# Reading a nanobody interface on ZapA, one swap at a time

## The target and its site

The target is ZapA from an Acidobacteriota bacterium, a bacterial cell division protein; the sequence here may be one domain of it. ZapA is best known for helping to organise the FtsZ ring at the division site.

Target sequence: MTKTRDADIVTVEVFGGQYPVRSNLNAAYVKRIAEYVDRKMHAAADQMRGGDTVRIAVLTALNIADEHFRLLDARASGSDARRLTLELEELIDSALDSPPPSAPKPPKPAQPA

The site is almost entirely helical. One helical stretch includes R39, K40, A43, A44, D46 and Q47, a short loop holds M48 and R49, and further helical residues run from R55 through V58, L59, L62, N63, D66, E67, R70 and L71 to R83 and E87. It mixes greasy side chains with both positive and negative charges, so a binder's side chains can meet very different neighbours within a short distance.

The binder is a nanobody, a single antibody domain whose three loops, CDR1, CDR2 and CDR3, usually do most of the binding. Numbering is sequential along each chain, not an antibody scheme.

Starting binder: QVQLQESGGGLVQPGGSLRLSCSASGSILNFRSMGWYRQALGKQRELVANITSLGGTKYIDSVKGRFTISRDNAKNMVYLQMNSLKPEDTAVYFCNADPGIVLADDPVGDYWGQGTQVTVSS

Predicted starting complex, target first:
């Protein structure tokens, strides 16, 4: 039985926009990613005296990349990859103030364009 | 704009303890780091302790082993537990938040509280 590509679509909300995305990833995990990005975009917007969404997104990407490189630098100083992964997951969970991901749900129906 | 408010300062005898609290009006998960600075009369403001969004901590040498910085992400609080206080720790203590990378044409800088006085004297 071949799964249809519509079954792999997850619609996420980021900074007031809705984005149907397709991946092989667990749906709850994709929503966790989107929620983290959403919170980082709101943080960037709150710190700016104004700005369009593109500037907010770019600033958000820069700060997420800073987090990424800080985690890589901690790994180079003797931390193992598993510990760094757990720390990142805890940071994401804390940002969402939410329970652990639930069991995967069937993909939602396609959203109107 | 995020606002920071310190509390928990006061007068204490040498050897005593105090716990400073810093309340943020927004999520502290949004800062690259938060920390405590202090300024004694007639001196420059100096870092005391810092905690990153990844949980890493730093302390100046004169407070290591006596002070502990911690954070409570759910309550948007940062704490400084100060033990074995000395007269030299007398200062106004300020909460600080580093927003991380900001655009150069945006006047956003670090966020600061108004400070809380800690006085250690007999």

Every structure and every binding outcome below is computed; none of it has been measured in a lab. For the starting binder, the model does not settle on a reliable placement against ZapA, so its contacts can't be read residue by residue. Each variant is made from the current lead, meaning the best design so far, and is compared with it.

## Across the three loops: positions 31, 32, 53, 54, 101, 103, 105 and 108

The first variant combines F31Q in CDR1 with S53W in CDR2. Predicted affinity is lower, and the starting binder stays the current lead. One swap trades an aromatic ring for a polar amide, and the other trades a small hydroxyl for a large aromatic. Neither residue has a dependable position before or after, so the contacts don't explain the drop.

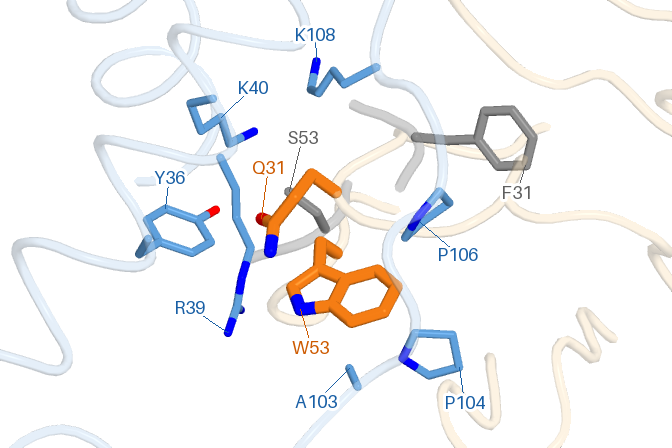
Close-up of F31Q and S53W, old side chains gray, new ones orange and target residues blue, including Y36, R39, K40 and P104, with the old binder laid onto the new pose. In every panel, a dashed line is a polar contact in that particular model; the description keeps to bonds found in a majority of the models.

S53G and I101D come together in the next variant, which is less likely to bind, by the model. The lead is unchanged. G53 has no side chain to offer, and D101 puts a negative charge in CDR3 where a greasy isoleucine was. With no trustworthy placement on either side of the change, the cause stays open.

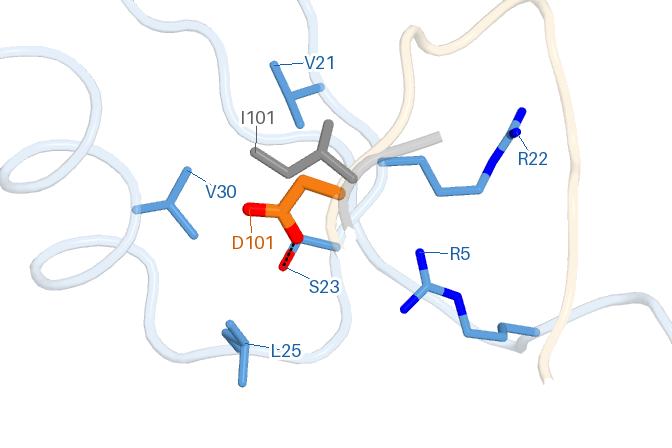
Close-up of I101D with target residues R5, V21, R22, S23, L25 and V30, the old binder laid onto the new pose.

L54N in CDR2 and V108M in CDR3 leave predicted affinity about where it was, and the lead is kept. Here the model does show some contact, but it is faint: N54 comes just within reach of the target's L71, and M108 grazes Q47 and R49. Such light contacts give little reason to expect a change.

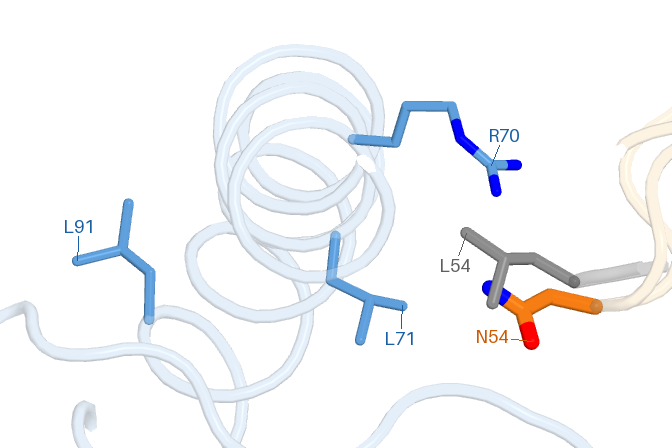
Close-up of L54N with target residues R70, L71 and L91.

F31R in CDR1 is paired with D105I in CDR3. This variant has lower predicted affinity than the lead, which carries on as before. The pair adds a positive charge at one position and removes a negative one at the other. Neither residue can be placed reliably, so the structure can't say which matters.

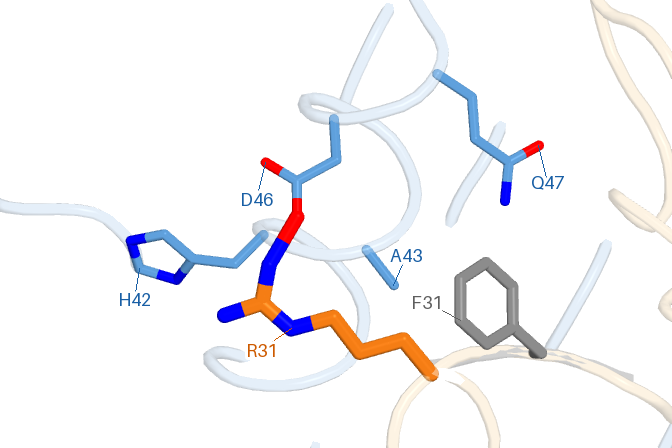
Close-up of F31R with target residues H42, A43, D46 and Q47.

With S53R in CDR2 and L103R in CDR3, two arginines go in at once. By the model, the result is less likely to bind, and the lead holds. ZapA's site has several arginines and a lysine of its own, but no settled contact shows the new charges meeting them, so the drop goes unexplained.

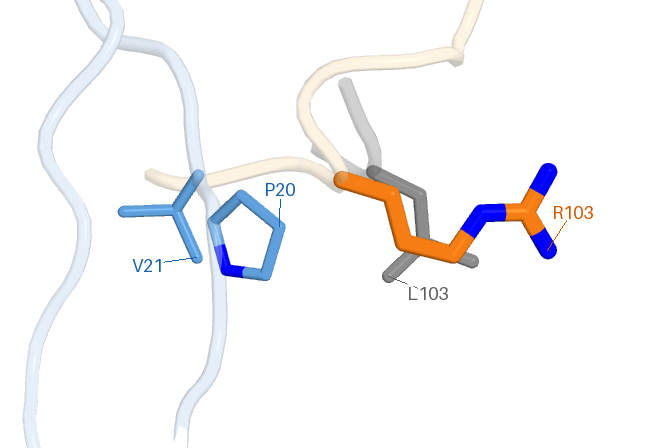
Close-up of L103R with target residues P20 and V21, the old binder laid onto the new pose.

R32E is a single swap in CDR1, turning a positive side chain negative. Predicted affinity falls, and the lead is not replaced. Because only one residue changes, the loss belongs to position 32, although the model gives no firm contact for either side chain that would explain it.

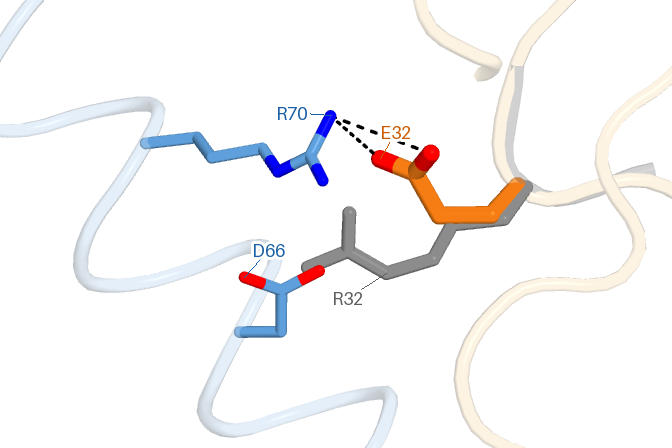
Close-up of R32E with target residues D66 and R70, the old binder laid onto the new pose.

## CDR3 against the helices: positions 99, 103 and 105

P99F, also a single swap, replaces a compact proline near the start of CDR3 with an aromatic ring. Predicted affinity is higher, and this variant becomes the current lead. P99 has no reliable contact, while F99 lies against A43, A44 and Q47 of the target. A likely reason is that a broad, greasy ring suits the small nonpolar surface of the two alanines.

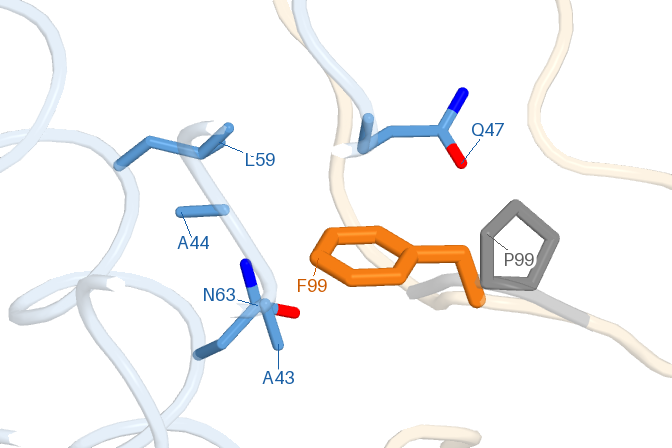
Close-up of P99F with target residues A43, A44, Q47, L59 and N63, the old binder laid onto the new pose.

The next variant carries L103W and D105S, both in CDR3. It is much more likely to bind, by the model, and takes over as the current lead. L103 rests on the target's R55 and L59; W103 covers both and reaches M48 and V58 as well. D105 gives up a salt bridge with R55, and S105 makes only slight contact there. The binder also shifts, bringing I101 against N63. The wider greasy contact of tryptophan may outweigh the lost charge pair, but this variant can't divide the credit between its two swaps.

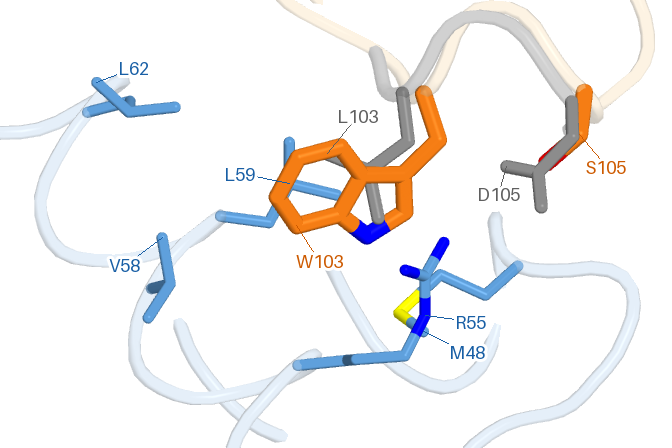
Close-up of L103W and D105S with target residues M48, R55, V58, L59 and L62.

F99Q tests the ring at position 99 by itself, replacing it with a polar amide. Predicted affinity is lower, so F99 stays in the lead. Q99 still touches the target's Q47 but loses both alanines, and as the binder shifts, the binder's Y111 loses its hydrogen bond to Q47. A polar side chain probably gains less than a ring does from the nonpolar alanines.

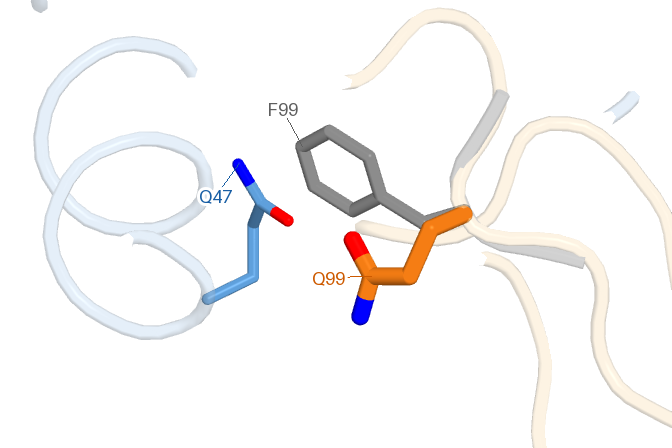
Close-up of F99Q with target residue Q47, the old binder laid onto the new pose.

## CDR2 and CDR1 beside D66, E67 and R70

S53N in CDR2 is joined by V108P in CDR3. The pair has higher predicted affinity and becomes the current lead. S53 has only marginal contact with the target's E67 and R70, whereas N53 hydrogen-bonds to both. V108 grazes Q47, and P108 has no lasting contact. The placement moves too: W103 now reaches L62 and Y111 rests on Q47, while V102 leaves Q47. The polar amide at 53 plausibly suits this charged pair, but the proline and the shift may contribute as well.

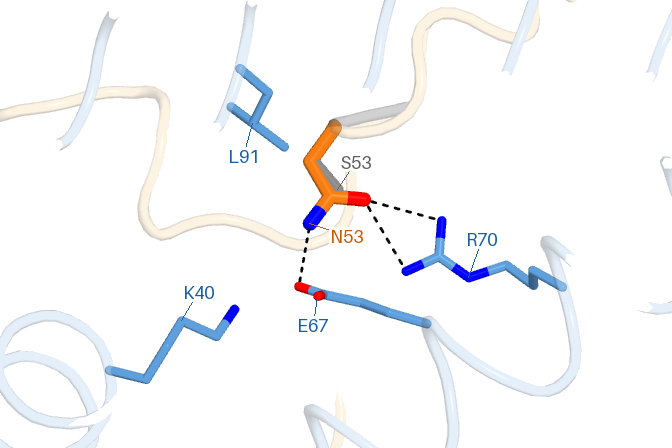
Close-up of S53N with target residues K40, E67, R70 and L91, the old binder laid onto the new pose.

R32L returns to CDR1 with a single swap from charged to greasy. The outcome is a drop in predicted affinity, and R32 remains in the lead. R32 forms a salt bridge with the target's D66 and also lies along R70, despite the two positive charges being close. L32 keeps only the contact with R70. N53 loses its hydrogen bond to R70, and L54 no longer rests there. Leucine has no charge with which to answer D66, which is the likeliest reason for the loss. It would also fit the earlier result with E32, which is negative like D66.

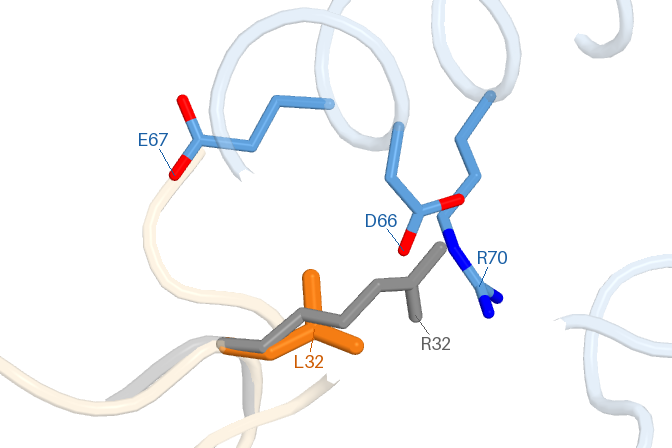
Close-up of R32L with target residues D66, E67 and R70, the old binder laid onto the new pose.

## The tryptophan at 103

W103L puts the original leucine back at this CDR3 position and changes nothing else. The variant is less likely to bind, by the model, so W103 stays. The tryptophan spans M48, R55, V58, L59 and L62 on the target, while L103 covers only R55 and L59. The shifted binder does find other contacts, including a salt bridge from D106 to R55, but D106 loses its hydrogen bond to the backbone of R49. The smaller side chain's reduced greasy contact is a reasonable explanation. This swap also shows that, in the current lead, the tryptophan itself is favored over leucine.

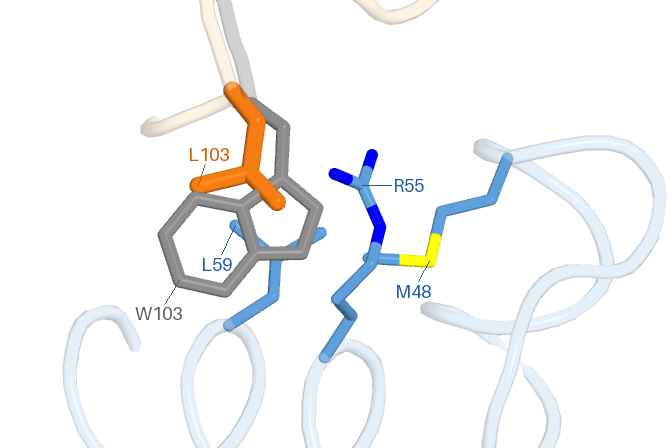
Close-up of W103L with target residues M48, R55 and L59, the old binder laid onto the new pose.

## The loop edges: positions 30 and 55

N30W in CDR1 comes with G55A in CDR2. Predicted affinity is essentially unchanged, and the lead stays as it is. N30 sits against the target's A43; W30 spreads over Y36, R39, K40 and A43. G55 has a faint contact with R83 and E87, which A55 loses. The binder shifts, and I101 picks up L59. The added contact brings no predicted gain, and the contacts don't show why.

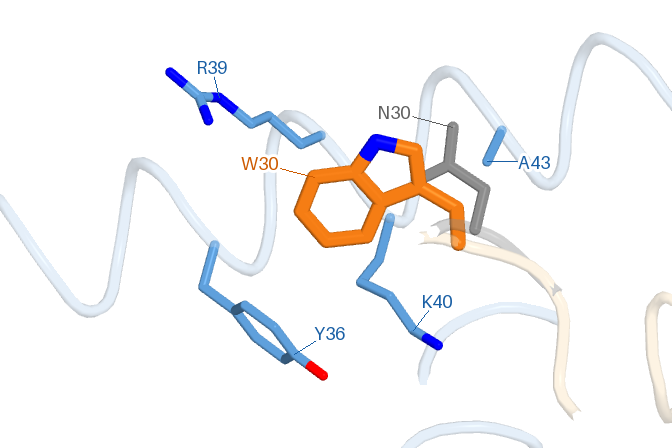
Close-up of N30W with target residues Y36, R39, K40 and A43.

## CDR3 and CDR2 under larger side chains: positions 101, 106, 29 and 53

I101F and D106R both fall in CDR3. Predicted affinity is much lower, and the lead keeps I101 and D106. F101 holds on to the isoleucine's contacts with L62 and N63, including the hydrogen bond from its own backbone to N63, and adds D66. The larger losses are around position 106. D106 rests on M48 and its side chain hydrogen-bonds to the backbone of R49; R106 bonds to the backbone of Q47 instead and brings its positive charge near R49. W103 also loses L62, and P107 loses R49. Repulsion between the two arginines may contribute, though the swaps aren't separated.

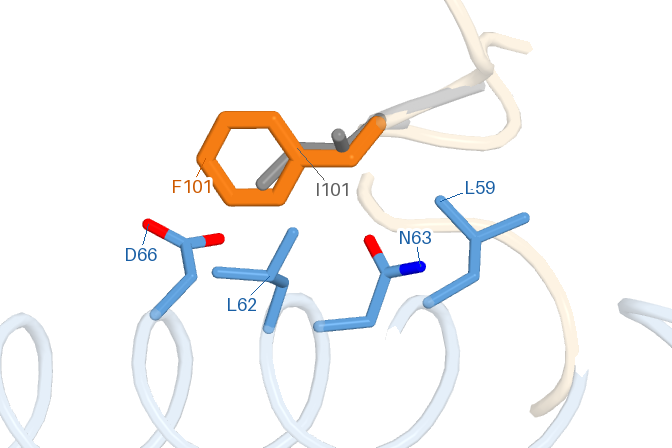
Close-up of I101F with target residues L59, L62, N63 and D66.

L29V in CDR1 is tried with N53R in CDR2. By the model, this variant is less likely to bind, and N53 remains in the lead. L29 has slight contact with R39, which V29 loses. N53 hydrogen-bonds to E67 and R70; R53 forms a salt bridge with E67 and turns to Y36, but sits close to the positive K40. In the shifted placement, L54 also loses R70. Crowding of like charges may offset what the arginine gains, with the caveat that L29V changes too.

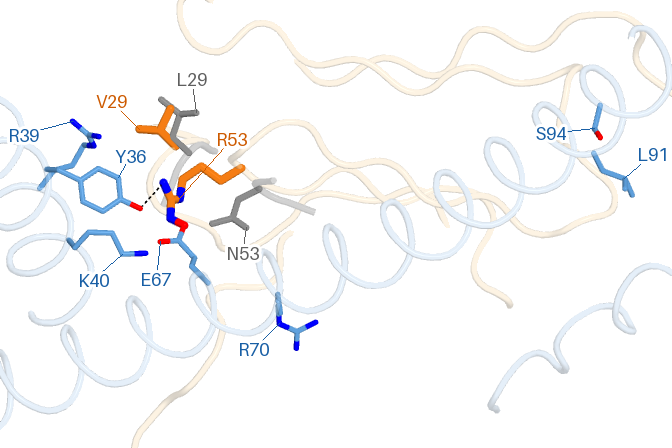
Close-up of N53R and L29V with target residues including Y36, R39, K40, E67 and R70.

## The Q47 side of CDR3: positions 99 and 111

F99G and Y111S remove two aromatic rings at once. Predicted affinity is lower, and the lead keeps both. F99 covers A43, A44 and Q47, while G99 only skims Q47 and N63. Y111 hydrogen-bonds to Q47 and rests on it; S111 has no stable contact. W103 also loses L62 as the binder moves. Losing two large side chains probably strips away contact, but the shares can't be told apart.

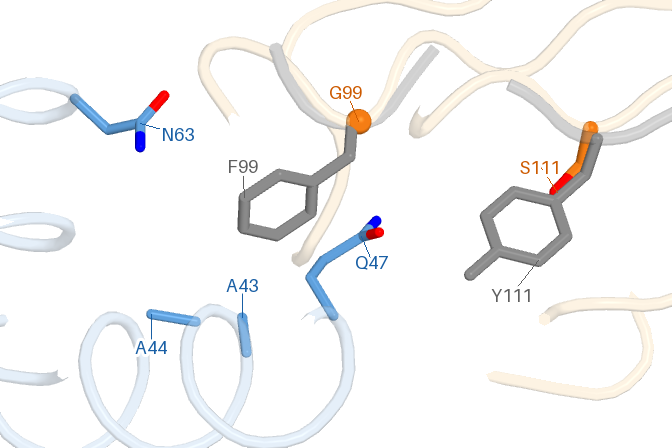
Close-up of F99G and Y111S with target residues A43, A44, Q47 and N63.

## The best design

The best design overall is the one that carries P99F, L103W, D105S, S53N and V108P. The model gives it a confident placement and much higher predicted affinity than the starting binder.

Best binder: QVQLQESGGGLVQPGGSLRLSCSASGSILNFRSMGWYRQALGKQRELVANITNLGGTKYIDSVKGRFTISRDNAKNMVYLQMNSLKPEDTAVYFCNADFGIVWASDPPGDYWGQGTQVTVSS

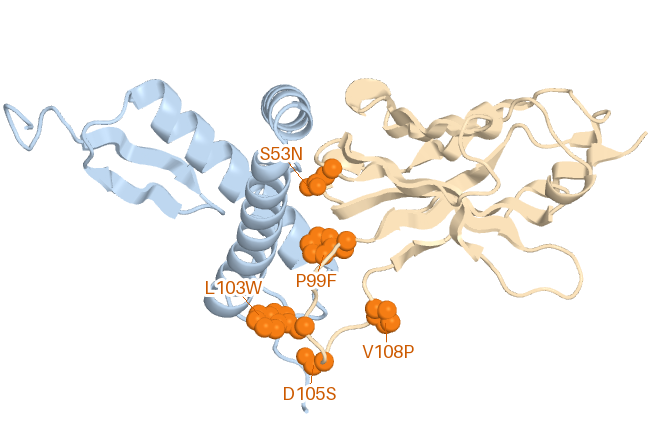
The whole complex, target pale blue and binder pale orange, with the side chains that differ from the starting binder as orange spheres.

## What this target wants from a binder

The predictions favor a CDR3 that brings aromatic side chains to the helices. Position 103 wants a tryptophan over M48, R55, V58, L59 and L62; leucine does worse there on its own. Position 99 wants a phenylalanine against A43, A44 and Q47, since proline and glutamine both fall short in single swaps.

In CDR1, position 32 wants a positive charge to pair with D66; glutamic acid and leucine each lower predicted affinity by themselves. In CDR2, asparagine at 53 looks best for E67 and R70, while tryptophan, glycine and arginine all appear in weaker variants. Every swap at 53 came with another, so that preference is less certain.

Keeping I101, D106 and Y111 also looks sensible, though they too were only changed in pairs. The predictions give reason to avoid a polar side chain at 99 and the loss of positive charge at 32, and to be wary of an added arginine near R49 or K40. More contact is not a goal in itself: the broad W30, tried alongside G55A, brings no predicted gain.